Minibinder variants against Rhizobium 4-carboxymuconolactone decarboxylase

The site on 4-carboxymuconolactone decarboxylase from Rhizobium poses a problem of mixed chemistry. Its largely helical surface sets alanines, leucine and phenylalanines close to arginines, histidines and acidic residues. A binder has to cover nonpolar surface while leaving the nearby polar groups either a partner or access to water. The binder here is a helical protein of 68 residues. All structures and changes in binding described below are predictions, and none is a measurement.

Target sequence: MTMAISSRIAFPDEGAMSEDQLRVRDEIARGPRGGVRGPLRLLLHTPQIAQRVQALGEVLRWGTTLSKTTVEVSILLTARETRADYVWHFHSALAAREDLLSFAALEDLSHGRIPDELSENERVIAAFVLALFADDHIGDAQLAGVVEHIGEAGLIELLCLVGYYHIGGYIAAVAELRHSNDV

Starting binder: SRKNTPAENEALEAEIAVIFSQILALISQLGAKPADYKEYYDAFKNAPNKEDAIEVLKKARAMLEAQL

A model of the two together, with the target as the first chain:
């Protein structure tokens, strides 16, 4: 096993972490993530923010009313939008292994196409997420359609999920986070 | 033993993510039909551990690379 994670922004040095950095790292590791990965490693440079971002992410990934497929499609579309290759690679493999998206669906998503295999509900939500990235007003009919499928609470959860993955996306993009054989 | 350390799990996850993305890129580059690789998809999702999942992905990648 020679795979590593490369970043042009230095990760915090494990041997020199502050008390606050260690506390937040351990909090993340005890949660459903099981360890600190990717953008969260960089967020540990600012542990007060890292703690709040990771807590929000935990709710958004595992504590919403959204289906698992909806969550992963939204993450993948957002990772593509922000050019966050690390996030894309991690979540596409996860979605396949959890049997949420086929190879065909992931191939479509990698090109910004909405897969045919998605349910009507999932297609409406995916189209809405893509519309958020367009420089256009969200129309009343489209908004009402999303609310009909997931309710007001689900809509807010979805918007927060997409926003949250922009935070990680900007960090990953600027850091040029990559899975690599580098040191 | 049966339980990997967090660092070992992260390395295995990274390898899975890399090989998986290479497979998707090869499918796209070759104009291949993803359905023709269903056997590998099923084996990957049903693998009992990450090491076995990686071996399945390596086989799928080798099959695609042979078509270049």
């Amino acid at each position: 096993m020679t795979m590593a994670i490369s970043s042009r922004i230095a990760f915090p040095d494990e041997g020199a972490m502050s008390e606050d950095q260690l506390r937040v790292r351990d909090e993340i590791a005890r949660g459903p993530r099981g360890g600190v990965r990717g953008p969260l490693r960089l967020l540990l440079h600012t542990p007060q923010i890292a703690q709040r971002v990771q807590a929000l992410g935990e709710v958004l990934r595992w504590g919403t009313t959204l289906s698992k497929t909806t969550v992963e499609v939204s993450i993948l579309l957002t990772a593509r939008e922000t050019r966050a290759d690390y996030v894309w690679h991690f979540h596409s493999a996860l979605a396949a292994r959890e049997d949420l998206l086929s190879f065909a669906a992931l191939e479509d998503l990698s090109h910004g196409r909405i897969p045919d295999e998605l349910s009507e509900n999932e297609r409406v939500i995916a189209a809405f997420v893509l519309a958020l990235f367009a420089d256009d007003h969200i129309g009343d009919a489209q908004l009402a359609g999303v609310v009909e499928h997931i309710g007001e609470a689900g809509l807010i959860e979805l918007l927060c999920l997409v926003g949250y993955y922009h935070i990680g996306g900007y960090i990953a993009a600027v850091a040029e986070l990559r899975h690599s054989n580098d040191v | 033993s049966r339980k990997n350390t967090p660092a070992e799990n992260e390395a295995l996850e990274a390898e899975i993510a890399v090989i998986f993305s290479q497979i998707l890129a090869l499918i796209s580059q070759l104009g291949a039909k993803p359905a023709d690789y269903k056997e590998y998809y099923d084996a990957f999702k049903n693998a009992p551990n990450k090491e076995d999942a990686i071996e399945v992905l390596k086989k799928a990648r080798a099959m695609l690379e042979a078509q270049l």

Each variant is built on the best design so far, called the incumbent, and is compared with it. Mutations are always in the binder.

1. E13→K gives a poorer predicted binder than the start. In helix 1, the binder's E13 forms a salt bridge with target R37. The lysine variant cannot be placed reliably on the target, so its contacts are unknown, but exchanging an attraction to arginine for a repulsion is a likely cause. The starting design remains the incumbent.

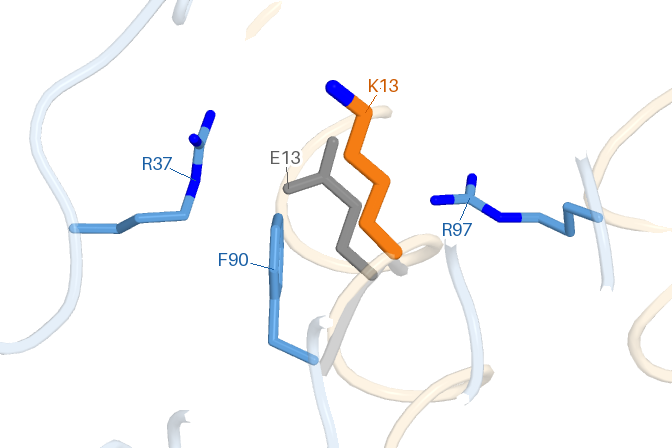
E13→K near target R37, F90 and R97, with the old side chain in gray, the new one in orange and target residues in blue. Only one of the repeated predictions is pictured each time, with dashes for its possible hydrogen bonds; the text counts only contacts that most of the models share.

2. K45→V makes a far better predicted binder, which becomes the incumbent. The lysine in helix 2 lies against target R97 and D99 and forms a salt bridge with the latter. Valine gives up that bridge, still touches D99 and hydrogen-bonds to R97 through its backbone. Elsewhere, binder I23 and I27 reach target F103 and binder S28 bonds to target E107, while binder P34 leaves target F103 and A104. The benefit may come from this reseating of helix 1.

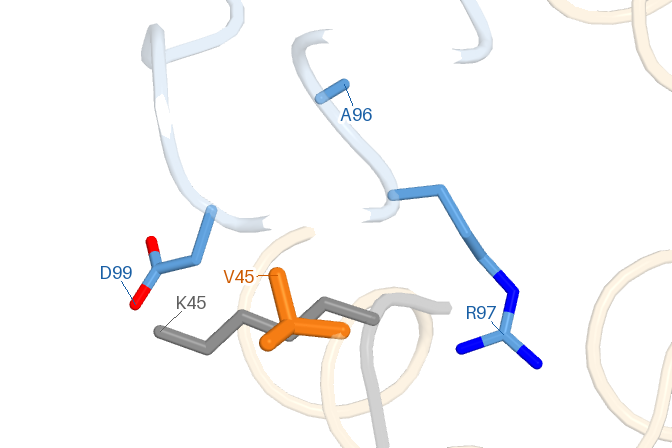
K45→V beside target A96, R97 and D99.

3. With E13→L, the design is a poorer predicted binder. Leucine loses the salt bridge to target R37 and only grazes that arginine and target F90. Binder E10 takes up a bridge to R37, but apparently this does not repay the loss of a charge pair for so little nonpolar contact. E13 stays.

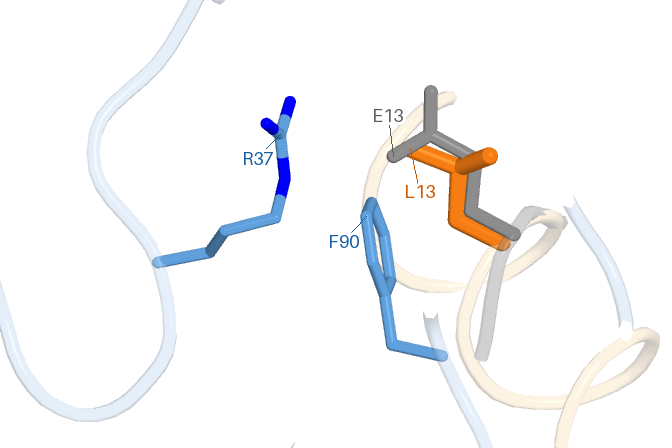
E13→L with target R37 and F90.

4. E10→D and Y41→Q together yield a better predicted binder, and both are carried forward. In helix 1, the shorter acid turns a simple contact with target R37 into a salt bridge. In helix 2, tyrosine rests on target A96, L101, S102 and F103 and hydrogen-bonds to D99 and the L101 backbone. Glutamine stays against S102 and F103 and bonds to the backbone of A96, L101 and F103, a role that suits an amide able to both donate and accept. Neither mutation can be credited alone.

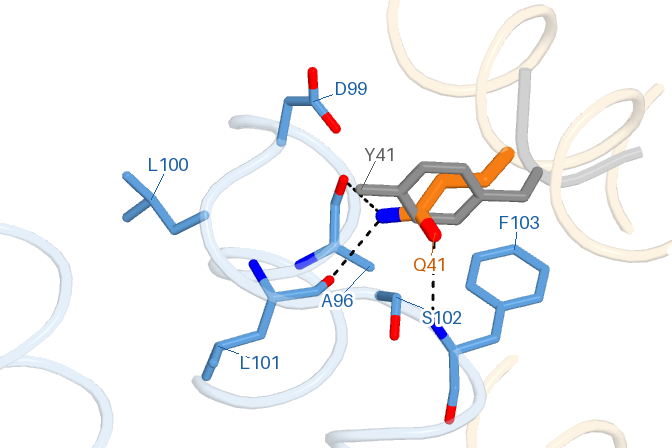
Y41→Q among target A96, D99, L101, S102 and F103.

5. F20→Y produces a far poorer predicted binder and is dropped. The phenylalanine in helix 1 nestles among target S92, A93, A96, F103 and L106. Tyrosine loses S92 and A93, and binder L24, I27 and S28 lose interactions with target E107. This mostly nonpolar hollow probably accommodates a hydroxyl badly.

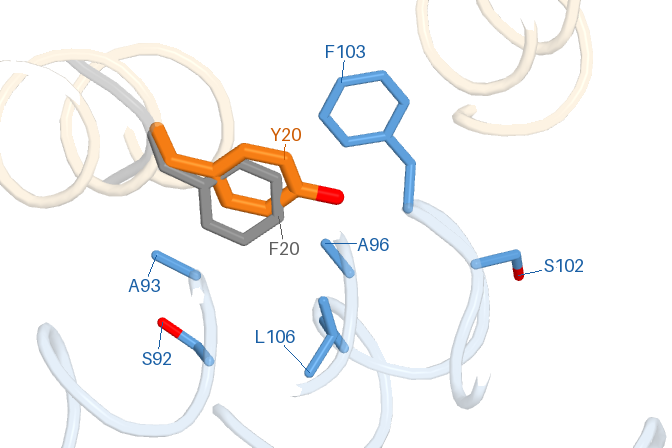
F20→Y amid target S92, A93, A96, F103 and L106.

6. The F44→A variant is a far poorer predicted binder. From helix 2, the ring covers target A96, R97 and F103, and its backbone hydrogen-bonds to R97. Alanine holds no lasting contact, and binder F20 slips from target S92 and L106. New interactions elsewhere, including a salt bridge from binder E13 to target R97, do not appear to replace the buried ring. F44 is retained.

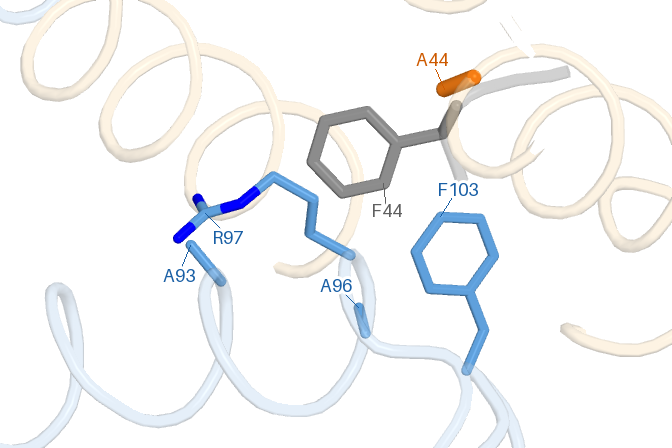
F44→A facing target A93, A96, R97 and F103.

7. A17→Q leaves predicted binding about the same. Alanine in helix 1 touches target H89 and H179; glutamine keeps both, reaches target F90 and hydrogen-bonds to H179. Meanwhile binder E15 parts from target M3 and binder V18 from target H179, so the gains and losses may cancel. The incumbent keeps A17.

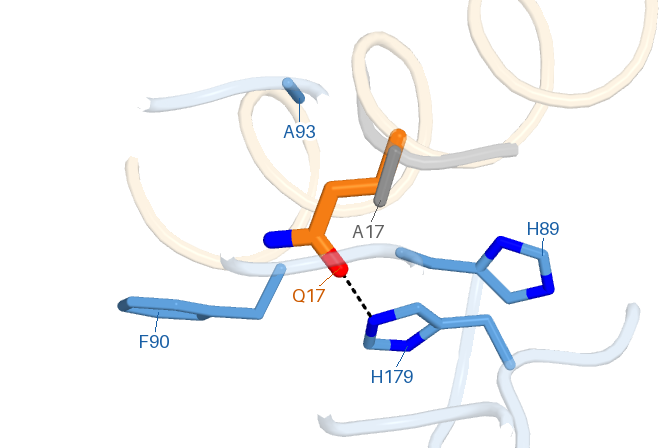
A17→Q near target H89, F90, A93 and H179.

8. Combining L24→Y with S28→K results in a far poorer predicted binder. Both sit in helix 1. Tyrosine keeps the leucine's contacts with target L106 and E107, but trades target F103 for a hydrogen bond to target S110. Lysine gives up the serine's hydrogen bonds to target E107 and H111 and merely brushes H111. Binder I23 and I27 also leave F103. Either mutation could be responsible, and neither is kept.

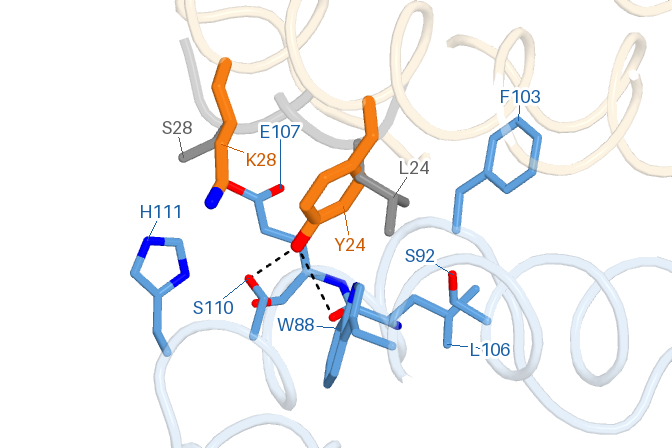
L24→Y and S28→K with target F103, L106, E107, S110 and H111.

9. Y37→F is neither a better nor a poorer predicted binder than the incumbent. Either ring, projecting from helix 2, leans on target F103, and binder P34 picks up a contact with target A104. The hydroxyl seems to contribute little. Y37 remains.

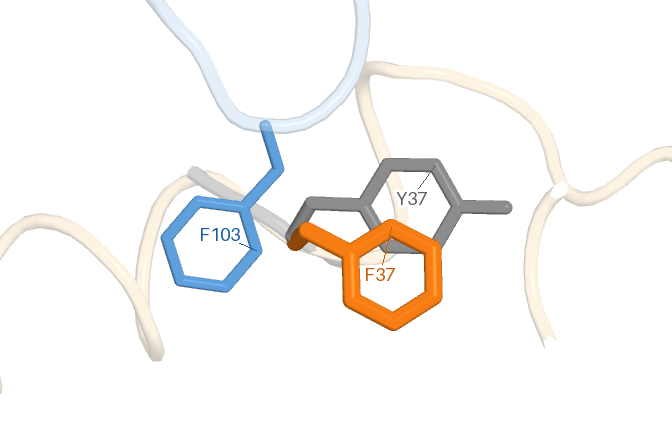
Y37→F next to target F103.

10. After I23→R, the design is a far poorer predicted binder. Arginine still meets target F103 from helix 1, as isoleucine does, but its neighbors suffer: binder L24 loses target L106 and E107, and binder I27 loses F103. A long, charged side chain plausibly disturbs the nonpolar cluster around that ring. The incumbent is unchanged.

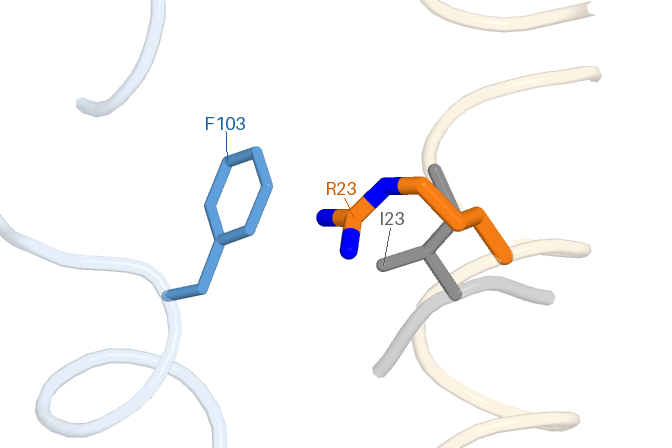
I23→R beside target F103.

11. Q41→I gives a far poorer predicted binder and is set aside. Isoleucine still touches target F103 but loses S102, and its side chain cannot reproduce the glutamine's hydrogen bonds to the backbone of target A96, L101 and F103. Helix 1 also loosens around target E107. Leaving those backbone groups without a polar partner is a likely cost.

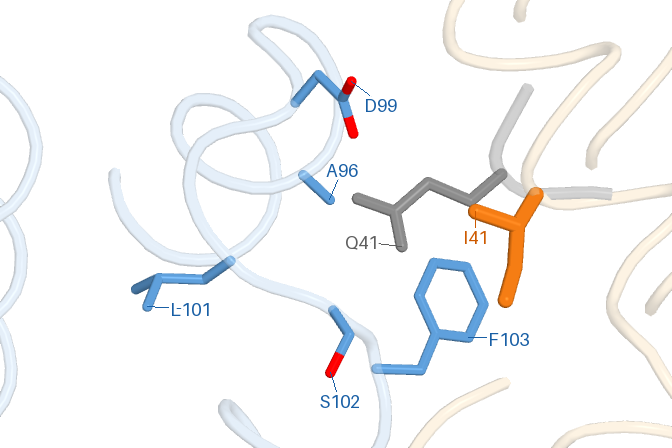
Q41→I with target A96, D99, L101, S102 and F103.

12. E13→W makes a comparable predicted binder and is not adopted. In this incumbent, E13 rests on target F90, while binder D10 supplies the bridge to target R37, which may be why the glutamate can now be replaced. Tryptophan spreads over target F90, A93, L94 and R97, yet the wider footprint brings no clear advantage.

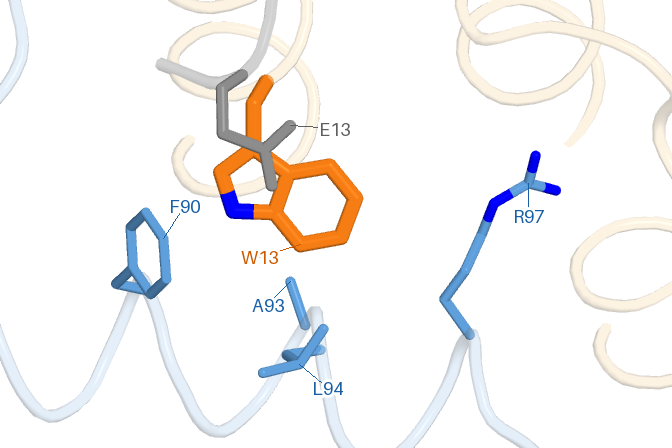
E13→W alongside target F90, A93, L94 and R97.

13. I16→L yields a better predicted binder, which takes over as the incumbent. Isoleucine in helix 1 only skims target A93 and R97, and leucine only skims A93. Elsewhere, target R97 gains a hydrogen bond from the backbone of binder V45 and a contact with binder A53. Binder L24 loses target E107, however, and binder Q41 loses its bonds to target A96 and L101. The contacts do not clearly explain the improvement.

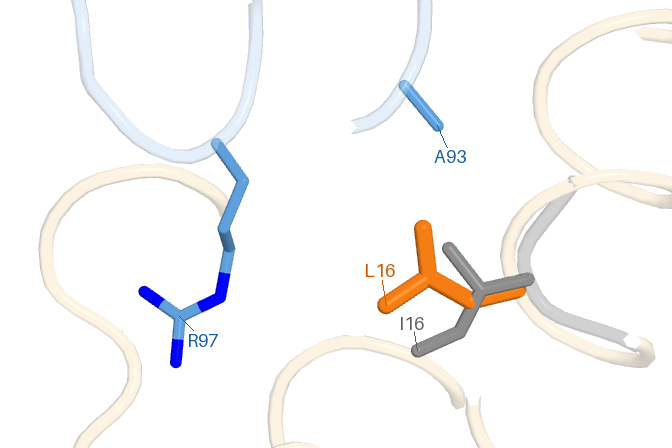
I16→L near target A93 and R97.

14. Together, A17→H and Q41→Y make a far poorer predicted binder. The incumbent's alanine lies against target H89 and H179, and its glutamine bonds to the backbone of target F103. The variant has no trustworthy bound arrangement for comparison. Histidine may crowd the target's histidines, and tyrosine removes the amide, though earlier designs accommodate it. The effects cannot be separated, and both mutations are discarded.

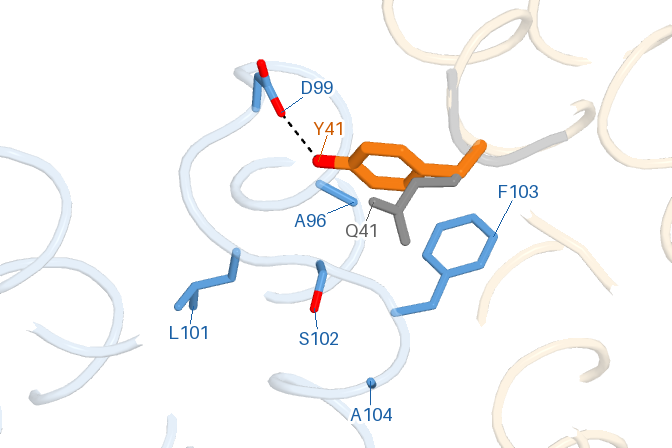
Q41→Y with target A96, D99, L101, S102, F103 and A104.

15. F20→Y, now in the design carrying L16, is a far poorer predicted binder. This time tyrosine keeps all of the phenylalanine's partners, target S92, A93, A96, F103 and L106, so lost contacts cannot be the explanation. The cost of taking a hydroxyl out of water without giving it a hydrogen bond would fit both this result and variant 5. F20 stays.

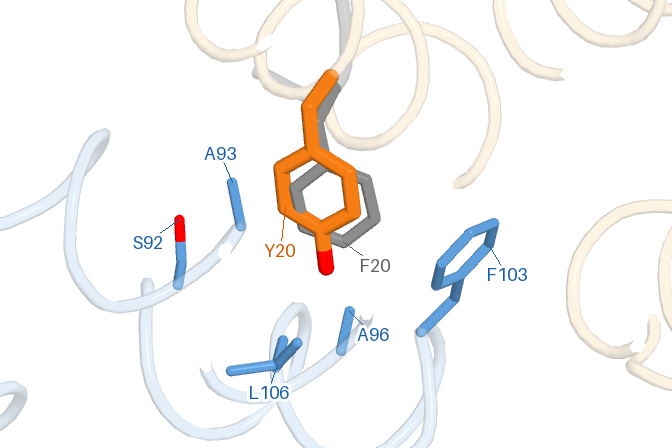
F20→Y among target S92, A93, A96, F103 and L106.

16. The variant with V18→A and S28→D is a far poorer predicted binder. In helix 1, valine contacts target M3 and H179, whereas alanine scarcely reaches M3. Aspartate preserves the serine's hydrogen bond to target H111 but puts a negative charge beside target E107, formerly a bonding partner. Binder Q41 regains its bonds to target A96 and L101 without rescuing the design. Lost packing and repulsion may both contribute, and neither mutation goes forward.

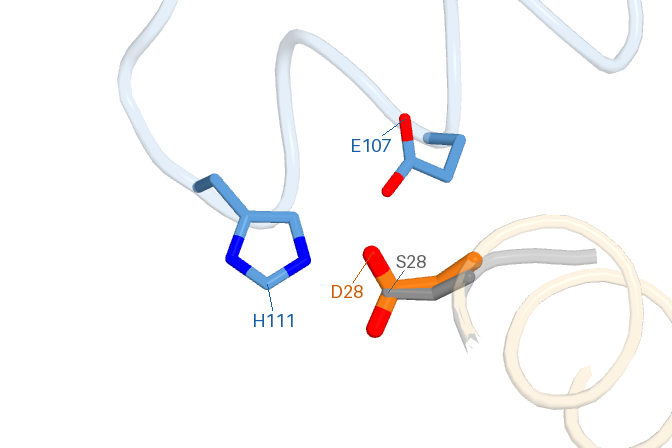
S28→D beside target E107 and H111.

17. P34→F leads to a poorer predicted binder. Proline in helix 2 makes only glancing contact with target A104, and the larger ring finds no stable partner on the target. An exposed aromatic group or the loss of proline's backbone constraint could be the cost, but the contacts do not settle it. P34 is kept.

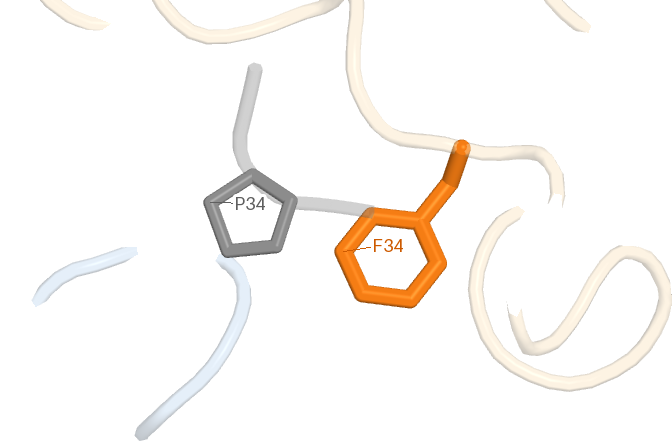
P34→F, with the old binder overlaid on the new pose and no target residue near enough to draw.

18. With F44→D, the result is a far poorer predicted binder that cannot be positioned on the target with confidence. Aspartate removes the ring that covers target A96, R97 and F103. Although an acid could in principle pair with R97, this result and the alanine variant both suggest that the position depends on nonpolar bulk. The incumbent stands.

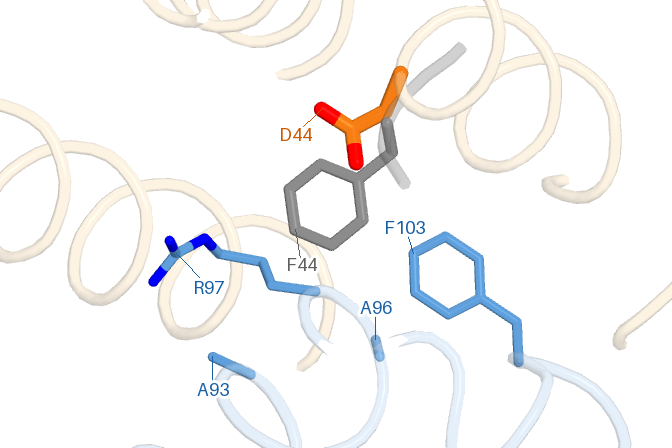
F44→D with target A93, A96, R97 and F103.

The best design overall is variant 13, which carries E10→D, I16→L, Y41→Q and K45→V. It is a far better predicted binder than the start, and its interface is modelled with confidence.

Final binder: SRKNTPAENDALEAELAVIFSQILALISQLGAKPADYKEYQDAFVNAPNKEDAIEVLKKARAMLEAQL

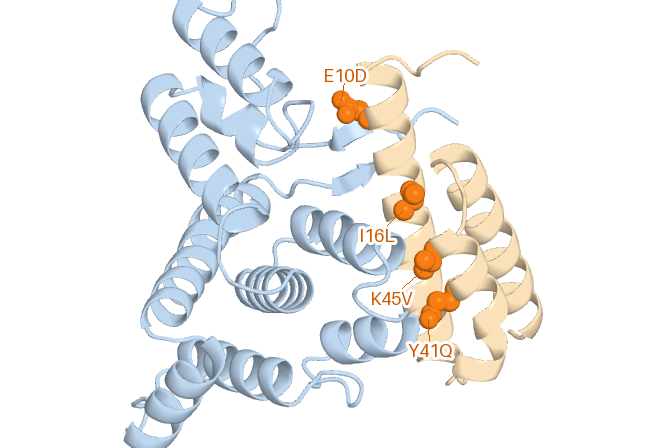
The final complex, with the target in pale blue, the binder in pale orange and the side chains that differ from the start as orange spheres.

The predictions favor a binder that builds a nonpolar cluster around target A96, F103 and L106. Binder F20 and F44 are its anchors, and phenylalanine outperforms every replacement tried at either position. Binder I23, L24 and I27 surround target F103 with aliphatic side chains, joined by an aromatic ring at position 37, where tyrosine and phenylalanine serve about equally. Valine is strongly preferred to lysine at binder position 45, despite the lost salt bridge, and leucine is preferred to isoleucine at 16, possibly through indirect effects on how the helices sit.

Around that cluster, the predictions favor matched polar groups: an acid within reach of target R37, glutamine at binder position 41 for the target backbone near F103, and serine at binder position 28 for target E107 and H111. The evidence for D10 and S28 comes only from paired mutations. Extra contact from tryptophan at binder position 13 or glutamine at 17 brings no clear predicted gain. The binder changes to avoid are a hydroxyl on the ring at 20, arginine at 23, a small or acidic residue at 44, isoleucine at 41, phenylalanine at 34, lysine or leucine at 13 while that position pairs with target R37, and probably a charge of either sign at 28.